# Tuning a minibinder against a Loktanella Hpt domain

The starting design is a 67-residue minibinder with three helices and a terminal strand. Its first and third helices rest against a helical face of the target, an Hpt domain-containing protein from Loktanella, while its strand pairs with the target's N-terminal strand.

Target sequence: MNTVTVLECNRSPLMDPAPLSEIYRDLGDKVAEETICRALEDLAIRLNRLQDIRAIAEFDELTRQANRMAAVAQGIGLTEVSTAARHVAVCAQQKNGVALEATLCRLERGFDLAISQVWDFRDF

Starting design: MEPEELRELIKELQALQEILIEGEPTEEERKRIKEVADKAASILENDPEAAEAFKLAFDDDLIIRIN

Folding the sequences together gives this model.
């Protein structure tokens, strides 16, 4: 009766804009957009690969590939994707199946949101 | 709890997080928020493994409080 459950919601920034700003500055709009689109396509492929590797329980490979995805994401400023991928790698190394599923959910959602953020950045 | 049950709960919470960030939930959304928050609070209180997984899924971006 007197107990109330409350969801308190905050969201850290999904990306650091500096890497994208640098790419646009160095390459110009057209080449930068092509480069960024290729990087997003690469990340999508890597995410699918992580799901495939997880399905066959190759935890050492999952750890390596998750860390590689995190590095690629960090390189274009997708900090939420990078963080989630690092958590996947840690959980894979520990063979912690429950936490691994949770961190994969975070990574999947983080990538979907990152696509929207990159589009918003383009419009600036 | 089973990994698949946790995955479903996390996806529900992710959707609610977006509603809360946008602000001004509808009455139906408020009811859904209440139902999922109560379910999540019960699970996290009774399952330390799920509580750890929840923390990794959200860090400090989503916090469940019982007042």
């Amino acid at each position: 009766m007197n107990t109330v459950t409350v969801l308190e919601c905050n969201r850290s920034p999904l990306m650091d804009p500096a890497p994208l700003s640098e790419i646009y500055r160095d390459l110009g709009d057209k080449v930068a957009e092509e480069t960024i689109c290729r990087a997003l396509e690469d990340l999508a492929i890597r995410l699918n690969r992580l799901q495939d590797i997880r399905a066959i329980a190759e935890f050492d490979e999952l750890t390596r590939q998750a860390n590689r995805m995190a590095a690629v994401a960090q390189g274009i400023g997708l900090t939420e994707v990078s963080t989630a991928a690092r958590h996947v790698a840690v959980c894979a190394q520990q063979k912690n199946g429950v936490a691994l599923e949770a961190t994969l959910c975070r990574l999947e959602r983080g990538f979907d949101l990152a696509i929207s953020q990159v589009w918003d950045f383009r419009d600036f | 709890m089973e990994p698949e049950e946790l995955r479903e709960l996390i996806k529900e919470l992710q959707a609610l997080q977006e509603i809360l960030i946008e602000g001004e939930p509808t009455e139906e959304e408020r009811k859904r928020i209440k139902e999922v928050a109560d379910k999540a609070a019960s699970i996290l209180e009774n399952d330390p493994e799920a509580a750890e997984a929840f923390k990794l899924a959200f860090d400090d971006d989503l916090i469940i409080r019982i007042n």

All structures, and all judgments of stronger, weaker or unchanged binding, are computed rather than measured. Each candidate is built from and compared with the current lead, the best design so far.

## 1. I10V/N67Q

What does I10V/N67Q do to binding?

Predicted binding becomes stronger, making this the current lead. At the binder's end, Gln67 keeps the backbone hydrogen bond to target Val4 and adds packing against target Val6. In helix 1, the smaller Val10 retains target Ala102 but leaves Cys105. Either replacement could be responsible.

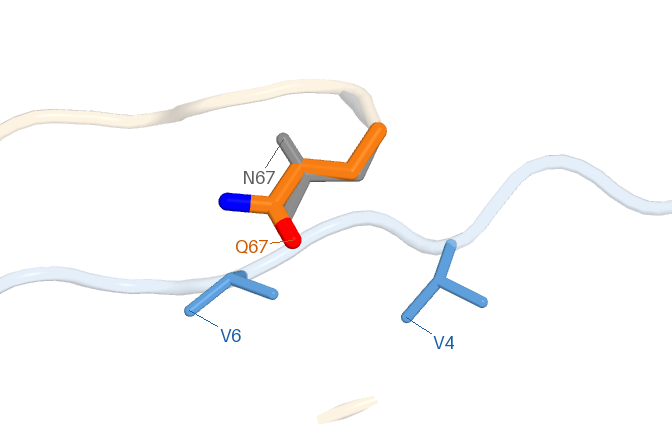
N67Q beside target Val4 and Val6, with the old side chain gray, the new one orange and target residues blue. Each close-up shows one of several predicted models, with close polar atoms joined by dashes; the discussion ignores those that don't recur across predictions.

## 2. D60E/D61Y

Does D60E/D61Y reduce affinity?

Yes, predicted affinity falls sharply. In the binder's loop, Asp61 hydrogen-bonds to the backbone and side chain of target Ser12. Tyr61 trades these bonds for packing on target Ser12 and Pro13, plausibly a poor exchange at a polar site. Binder position 60 only grazes target Asn10 either way.

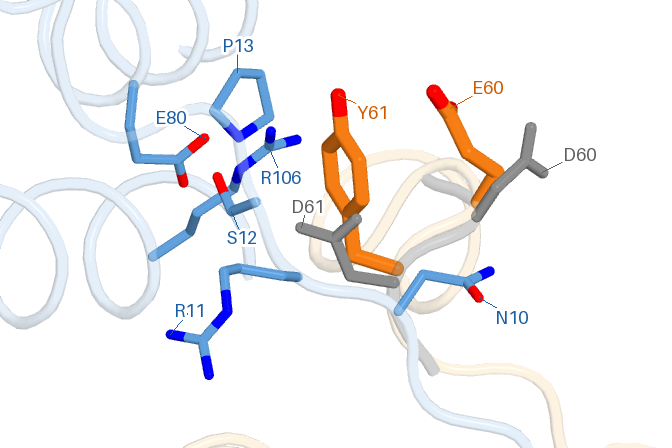
D60E/D61Y near target Asn10, Arg11, Ser12 and Pro13.

## 3. Q14R/A57Y

How would binding shift with Q14R/A57Y?

It is predicted to weaken greatly. Binder Arg14 loses glutamine's hydrogen bond to the target's Cys105 backbone and brings positive charge near target Arg106 and Arg109. In helix 3, Tyr57 reaches beyond target Ala102 to Cys105 and Arg106. Repulsion, crowding or both may outweigh that added contact.

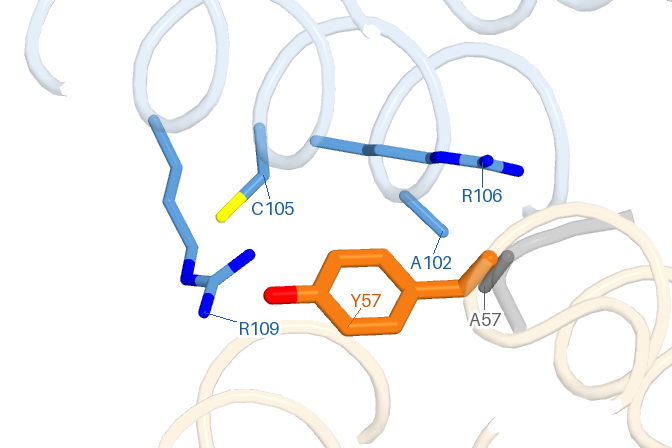
A57Y with target Ala102, Cys105, Arg106 and Arg109.

## 4. M1F/F58Y

Should the M1F/F58Y candidate bind worse than the current lead?

Yes, far worse, by prediction. Binder Phe1 and Tyr58 turn glancing contacts into packing on target Val98 and Arg106, respectively. However, binder Pro3 and Leu6 lose Val98, and binder Gln14 loses its bond to target Cys105, suggesting that helix 1 is unsettled.

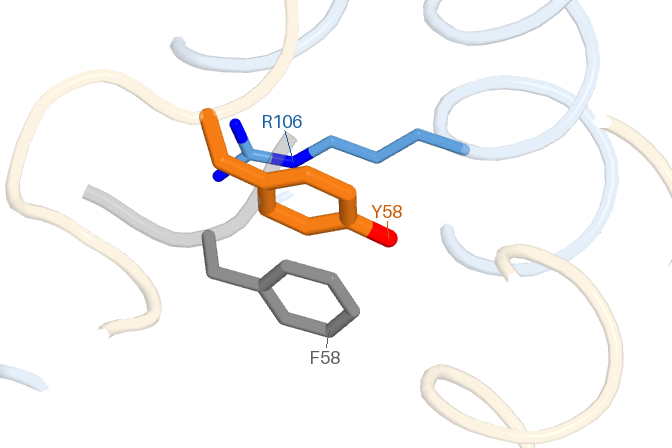
F58Y beside target Arg106.

## 5. E18M/F58L

What consequence does E18M/F58L have for binding?

Predicted binding becomes much weaker, and no reliable bound arrangement emerges. Neutral methionine cannot replace binder Glu18's salt bridges to target Arg11 and Arg109, a possible cause. Binder Phe58 only brushes target Arg106, but its replacement may matter too.

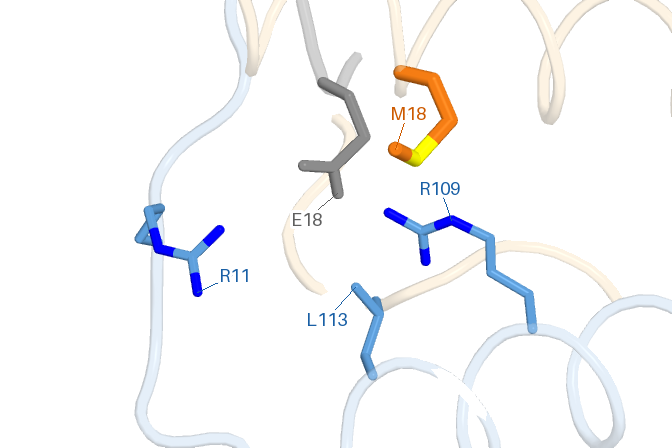
E18M with target Arg11, Arg109 and Leu113.

## 6. Q17D/R65S

Does Q17D/R65S lower affinity?

Yes, computed affinity drops steeply. Binder Asp17 exchanges packing on target Cys9 for salt bridges to Arg11 and Arg109. On the binder's strand, Ser65 keeps the backbone pairing with target Val6 but loses the salt bridge to Glu8. The new charge pairs apparently cannot cover the losses.

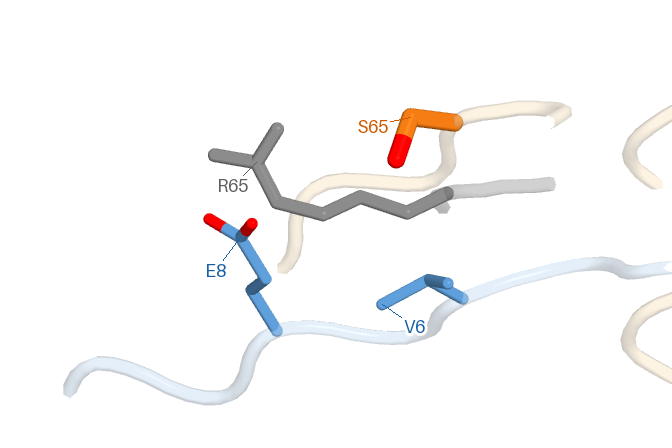
R65S opposite target Val6 and Glu8.

## 7. L20I/I21L

How would binding respond to L20I/I21L?

It is expected to strengthen, and this becomes the current lead. In helix 1, Ile20 still covers target Leu7 and Cys9, while Leu21 extends its position's contact from target Arg11 to Cys9 and Asn10. Binder Gln17 also gains a hydrogen bond to the Asn10 backbone. The rearranged branching may fit this surface more closely.

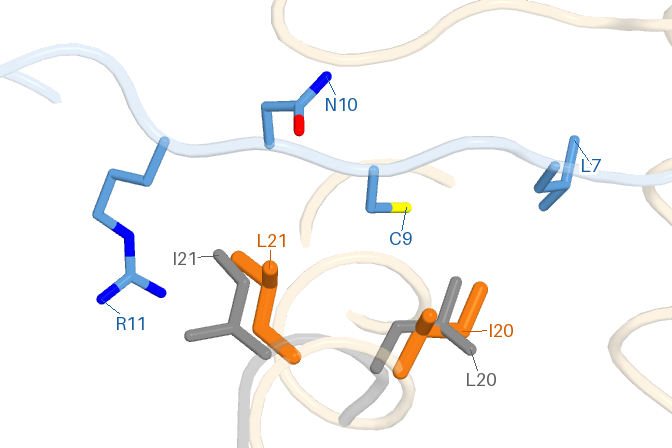
L20I/I21L against target Leu7, Cys9, Asn10 and Arg11.

## 8. A41N/L56Y

Should A41N/L56Y bind less well than the current lead?

No, it is predicted to bind about the same, and is not kept. In helix 3, Tyr56 retains target His87 and Thr103 and adds Val90 and Cys91, without evident benefit. Binder position 41 remains at the fringe of target Thr5.

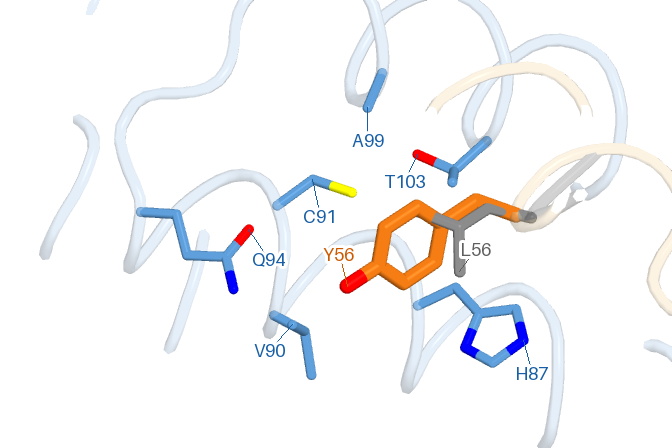
L56Y among target His87, Val90, Cys91 and Thr103.

## 9. L56M/L62F

What effect does L56M/L62F have on binding?

Modelled binding becomes far weaker. Binder Met56 moves to target Val90 and Cys91, abandoning His87, Thr103 and a hydrogen bond to Arg106. On the binder's strand, Phe62 adds target Leu7, but its neighbor Asp61 loses its bonds to target Ser12. Either disruption could contribute.

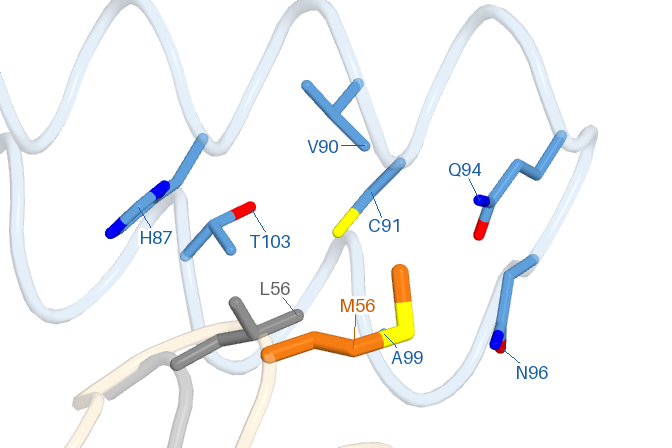
L56M with target His87, Val90, Cys91 and Thr103.

## 10. L21V/I64Y

Does L21V/I64Y cost affinity?

Yes, the predicted loss is large. The binder's shorter Val21 keeps target Arg11 but no longer reaches Cys9 or Asn10. Binder Tyr64 lies against target Thr5 instead of Leu7, which binder Ile20 also leaves. Poorer hydrophobic coverage of the target strand is a likely explanation.

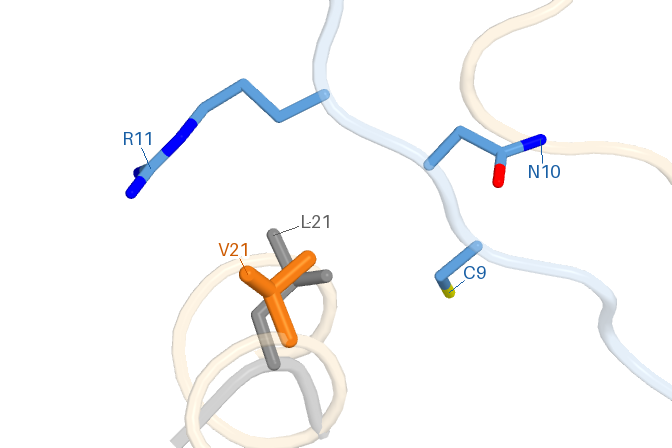
L21V beside target Cys9, Asn10 and Arg11.

## 11. Q17H/D59G

How would binding shift if the binder took on Q17H/D59G?

It is predicted to strengthen, and both replacements carry forward. Binder His17 preserves contacts with target Cys9 and Asn10 while adding packing and a hydrogen bond to Arg109. This may outweigh what Gly59 gives up in the binder's loop: a salt bridge to target Arg106 and a hydrogen bond to His87.

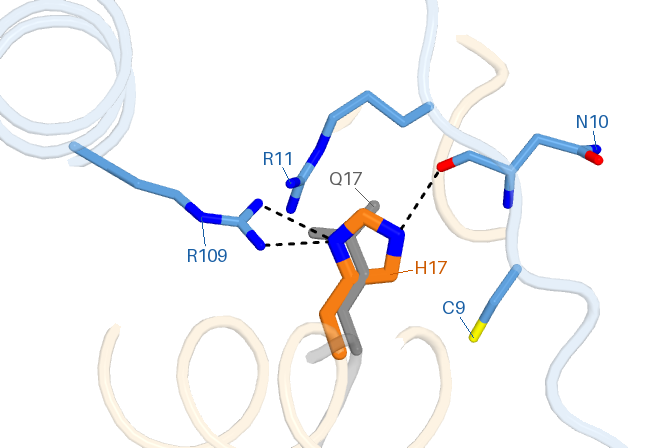
Q17H with target Cys9, Asn10, Arg11 and Arg109.

## 12. K11I/L21I

Should K11I/L21I bind worse than the current lead?

Yes, it is expected to bind far worse. Binder Ile11 still touches target Cys105 but cannot make lysine's salt bridge to Glu108. Binder Ile21 merely skims the target's Cys9 to Arg11 stretch, where leucine packs. Both charge and shape may be involved.

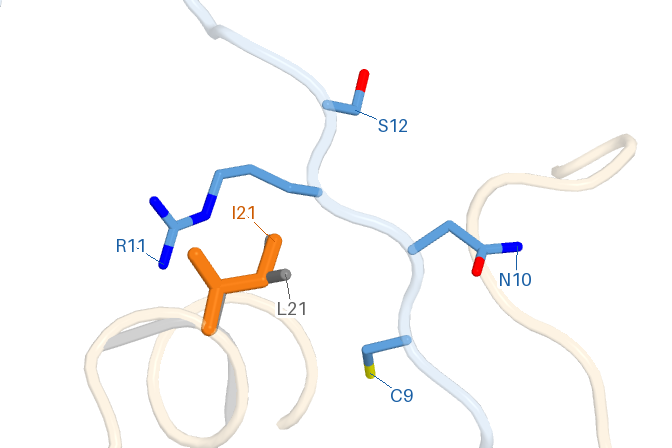
L21I near target Cys9 through Ser12, with the old binder laid onto the new pose.

## 13. E18W/Q67L

What does E18W/Q67L mean for binding?

Computed binding becomes much weaker. Binder Trp18 meets target Leu14 and Leu113 but forfeits the salt bridges to Arg11 and Arg109, and binder Lys11 loses target Glu108. Binder Leu67 keeps its strand pairing and adds packing on target Val4. Hydrophobic contact seems a poor substitute for those charge pairs.

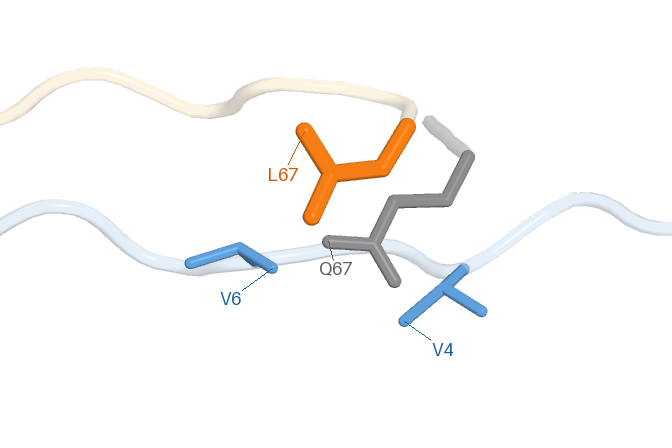
Q67L beside target Val4 and Val6.

## 14. L21I/L62F

Does L21I/L62F diminish affinity?

Yes, predicted affinity falls greatly. In the current lead, binder Leu21 covers target Cys9 through Arg11, and binder Leu62 rests on target Leu7. The candidate cannot be placed reliably, so its contacts offer no explanation, although each replacement also appears in an earlier large predicted loss.

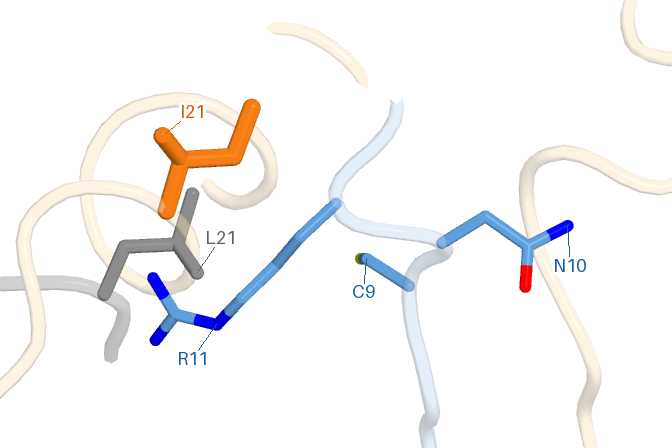
L21I with target Cys9, Asn10 and Arg11.

## 15. L6M/I63T

How would L6M/I63T change binding?

Modelled binding strengthens, making this the current lead. In helix 1, flexible Met6 keeps target Val98 and reaches Ala102, which binder Val10 also regains. Binder Thr63 simply maintains the backbone bond with target Glu8. Improved helix packing is a plausible cause, though neither replacement is tested alone.

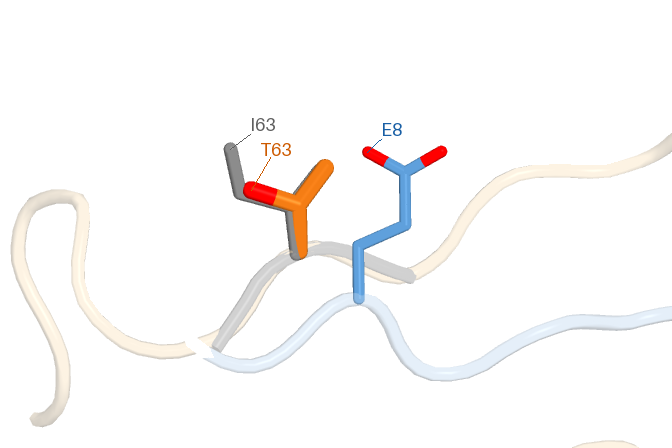
I63T opposite target Glu8.

## 16. G59D/T63I

Should G59D/T63I bind more weakly than the current lead?

No, predicted binding is about equal, so the lead stays. Binder Asp59 restores the salt bridge to target Arg106, and binder Ile63 keeps the backbone bond to target Glu8. These reversions hint that binder His17 and Met6 drive the earlier gains, although opposing effects could cancel here.

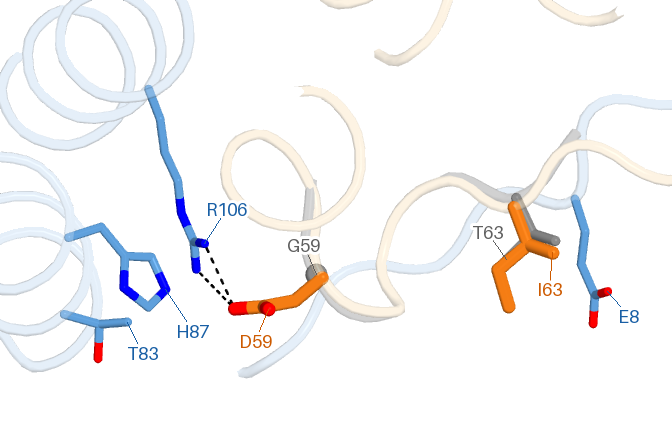
G59D/T63I with target Glu8, His87 and Arg106.

## 17. R7A/Q14L

What happens to binding with R7A/Q14L?

It is predicted to become far weaker. In helix 1, Ala7 loses arginine's salt bridges to target Glu101 and Glu108. Binder Leu14 lies against target Arg106 and Arg109 but cannot make glutamine's hydrogen bond to the Cys105 backbone. This charged target helix appears to need polar partners.

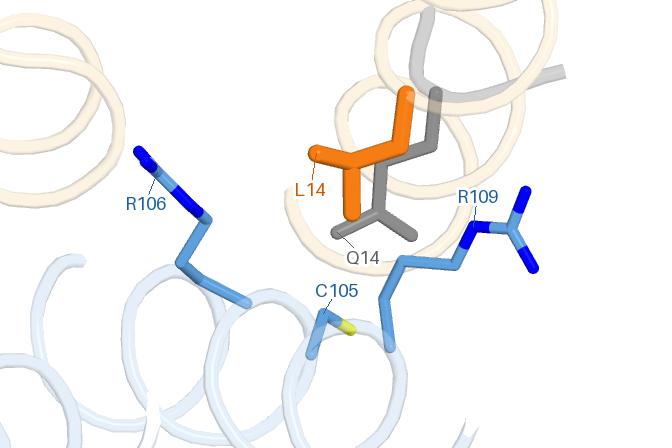
Q14L beside target Cys105, Arg106 and Arg109.

## 18. I20V/E49D

Does I20V/E49D reduce affinity?

No, predicted affinity holds roughly steady, and the current lead remains. Binder Val20 keeps target Cys9 but leaves Leu7, which binder Ile33 picks up, perhaps in compensation. In helix 3, the shorter Asp49 loses target Val98 at little apparent cost.

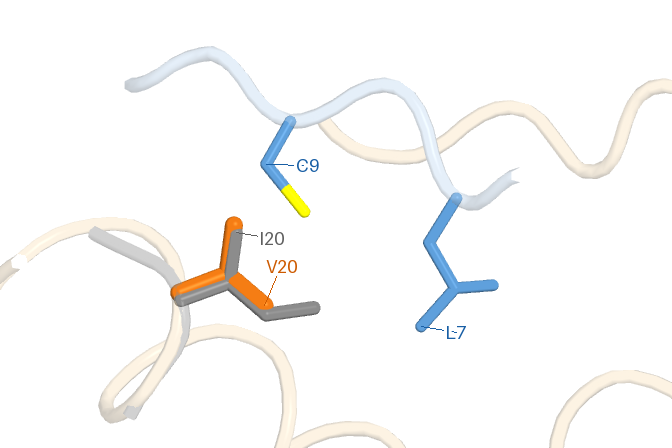
I20V near target Leu7 and Cys9.

## 19. D38H/R65Y

How would binding shift with D38H/R65Y?

Little shift is predicted, and the candidate is not adopted. In helix 2, His38 loses the hydrogen bond to target Thr5. Binder Tyr65 replaces the salt bridge to target Glu8 with a hydrogen bond and adds packing on Val6, which may compensate in a way serine cannot.

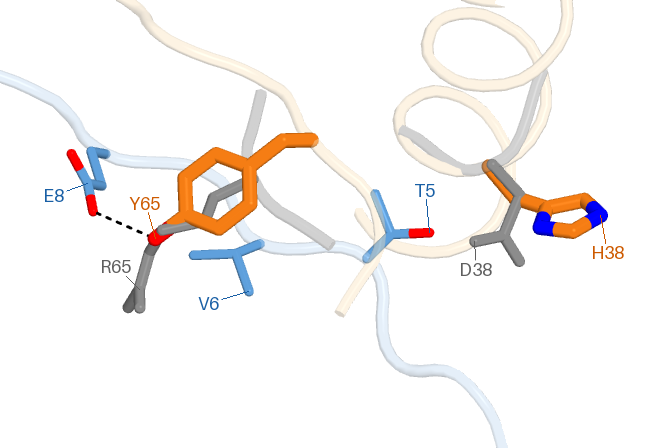
D38H/R65Y with target Thr5, Val6 and Glu8.

## What this target wants from a binder

The best design is candidate 15, carrying L6M/I10V/Q17H/L20I/I21L/D59G/I63T/N67Q. It is predicted to bind far better than the start, with a confidently modelled interface.

Final design: MEPEEMRELVKELQALHEIILEGEPTEEERKRIKEVADKAASILENDPEAAEAFKLAFGDDLTIRIQ

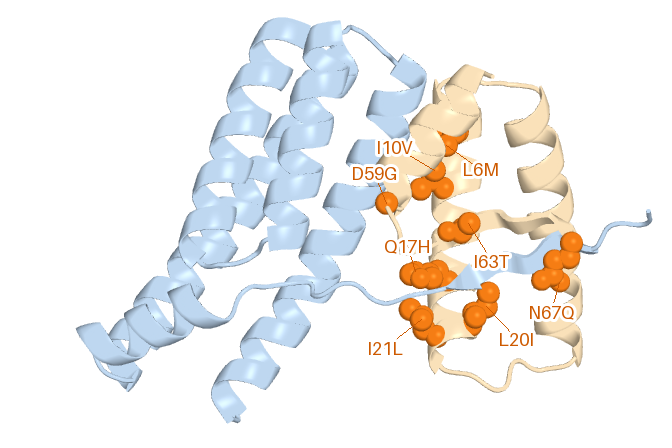
The final complex, with the target pale blue, the binder pale orange and side chains that differ from the start as orange spheres.

Because replacements come in pairs, preferences at single positions are inferences. Along the target's charged helix, the predictions favor complementary binder residues: Arg7 and Lys11 facing target Glu101 and Glu108, Gln14 bonding to target Cys105, and His17 and Glu18 engaging target Arg109.

They also favor well-fitted nonpolar side chains: binder Met6 and Val10 over target Ala102, binder Ile20, Leu21 and Ile64 around target Leu7 and Cys9, and leucine or tyrosine at binder position 56 against target His87 and Thr103. The favored designs keep the strand pairing through binder positions 63, 65 and 67, with binder Asp61 holding target Ser12 and arginine or tyrosine at position 65 reaching target Glu8.

The predictions argue against stripping helix 1 of its charge pairs, placing arginine at binder position 14, using isoleucine or valine at 21, or adding aromatic bulk at 57, 61, 62 or 64. They reward extra contact chiefly when the main polar anchors survive.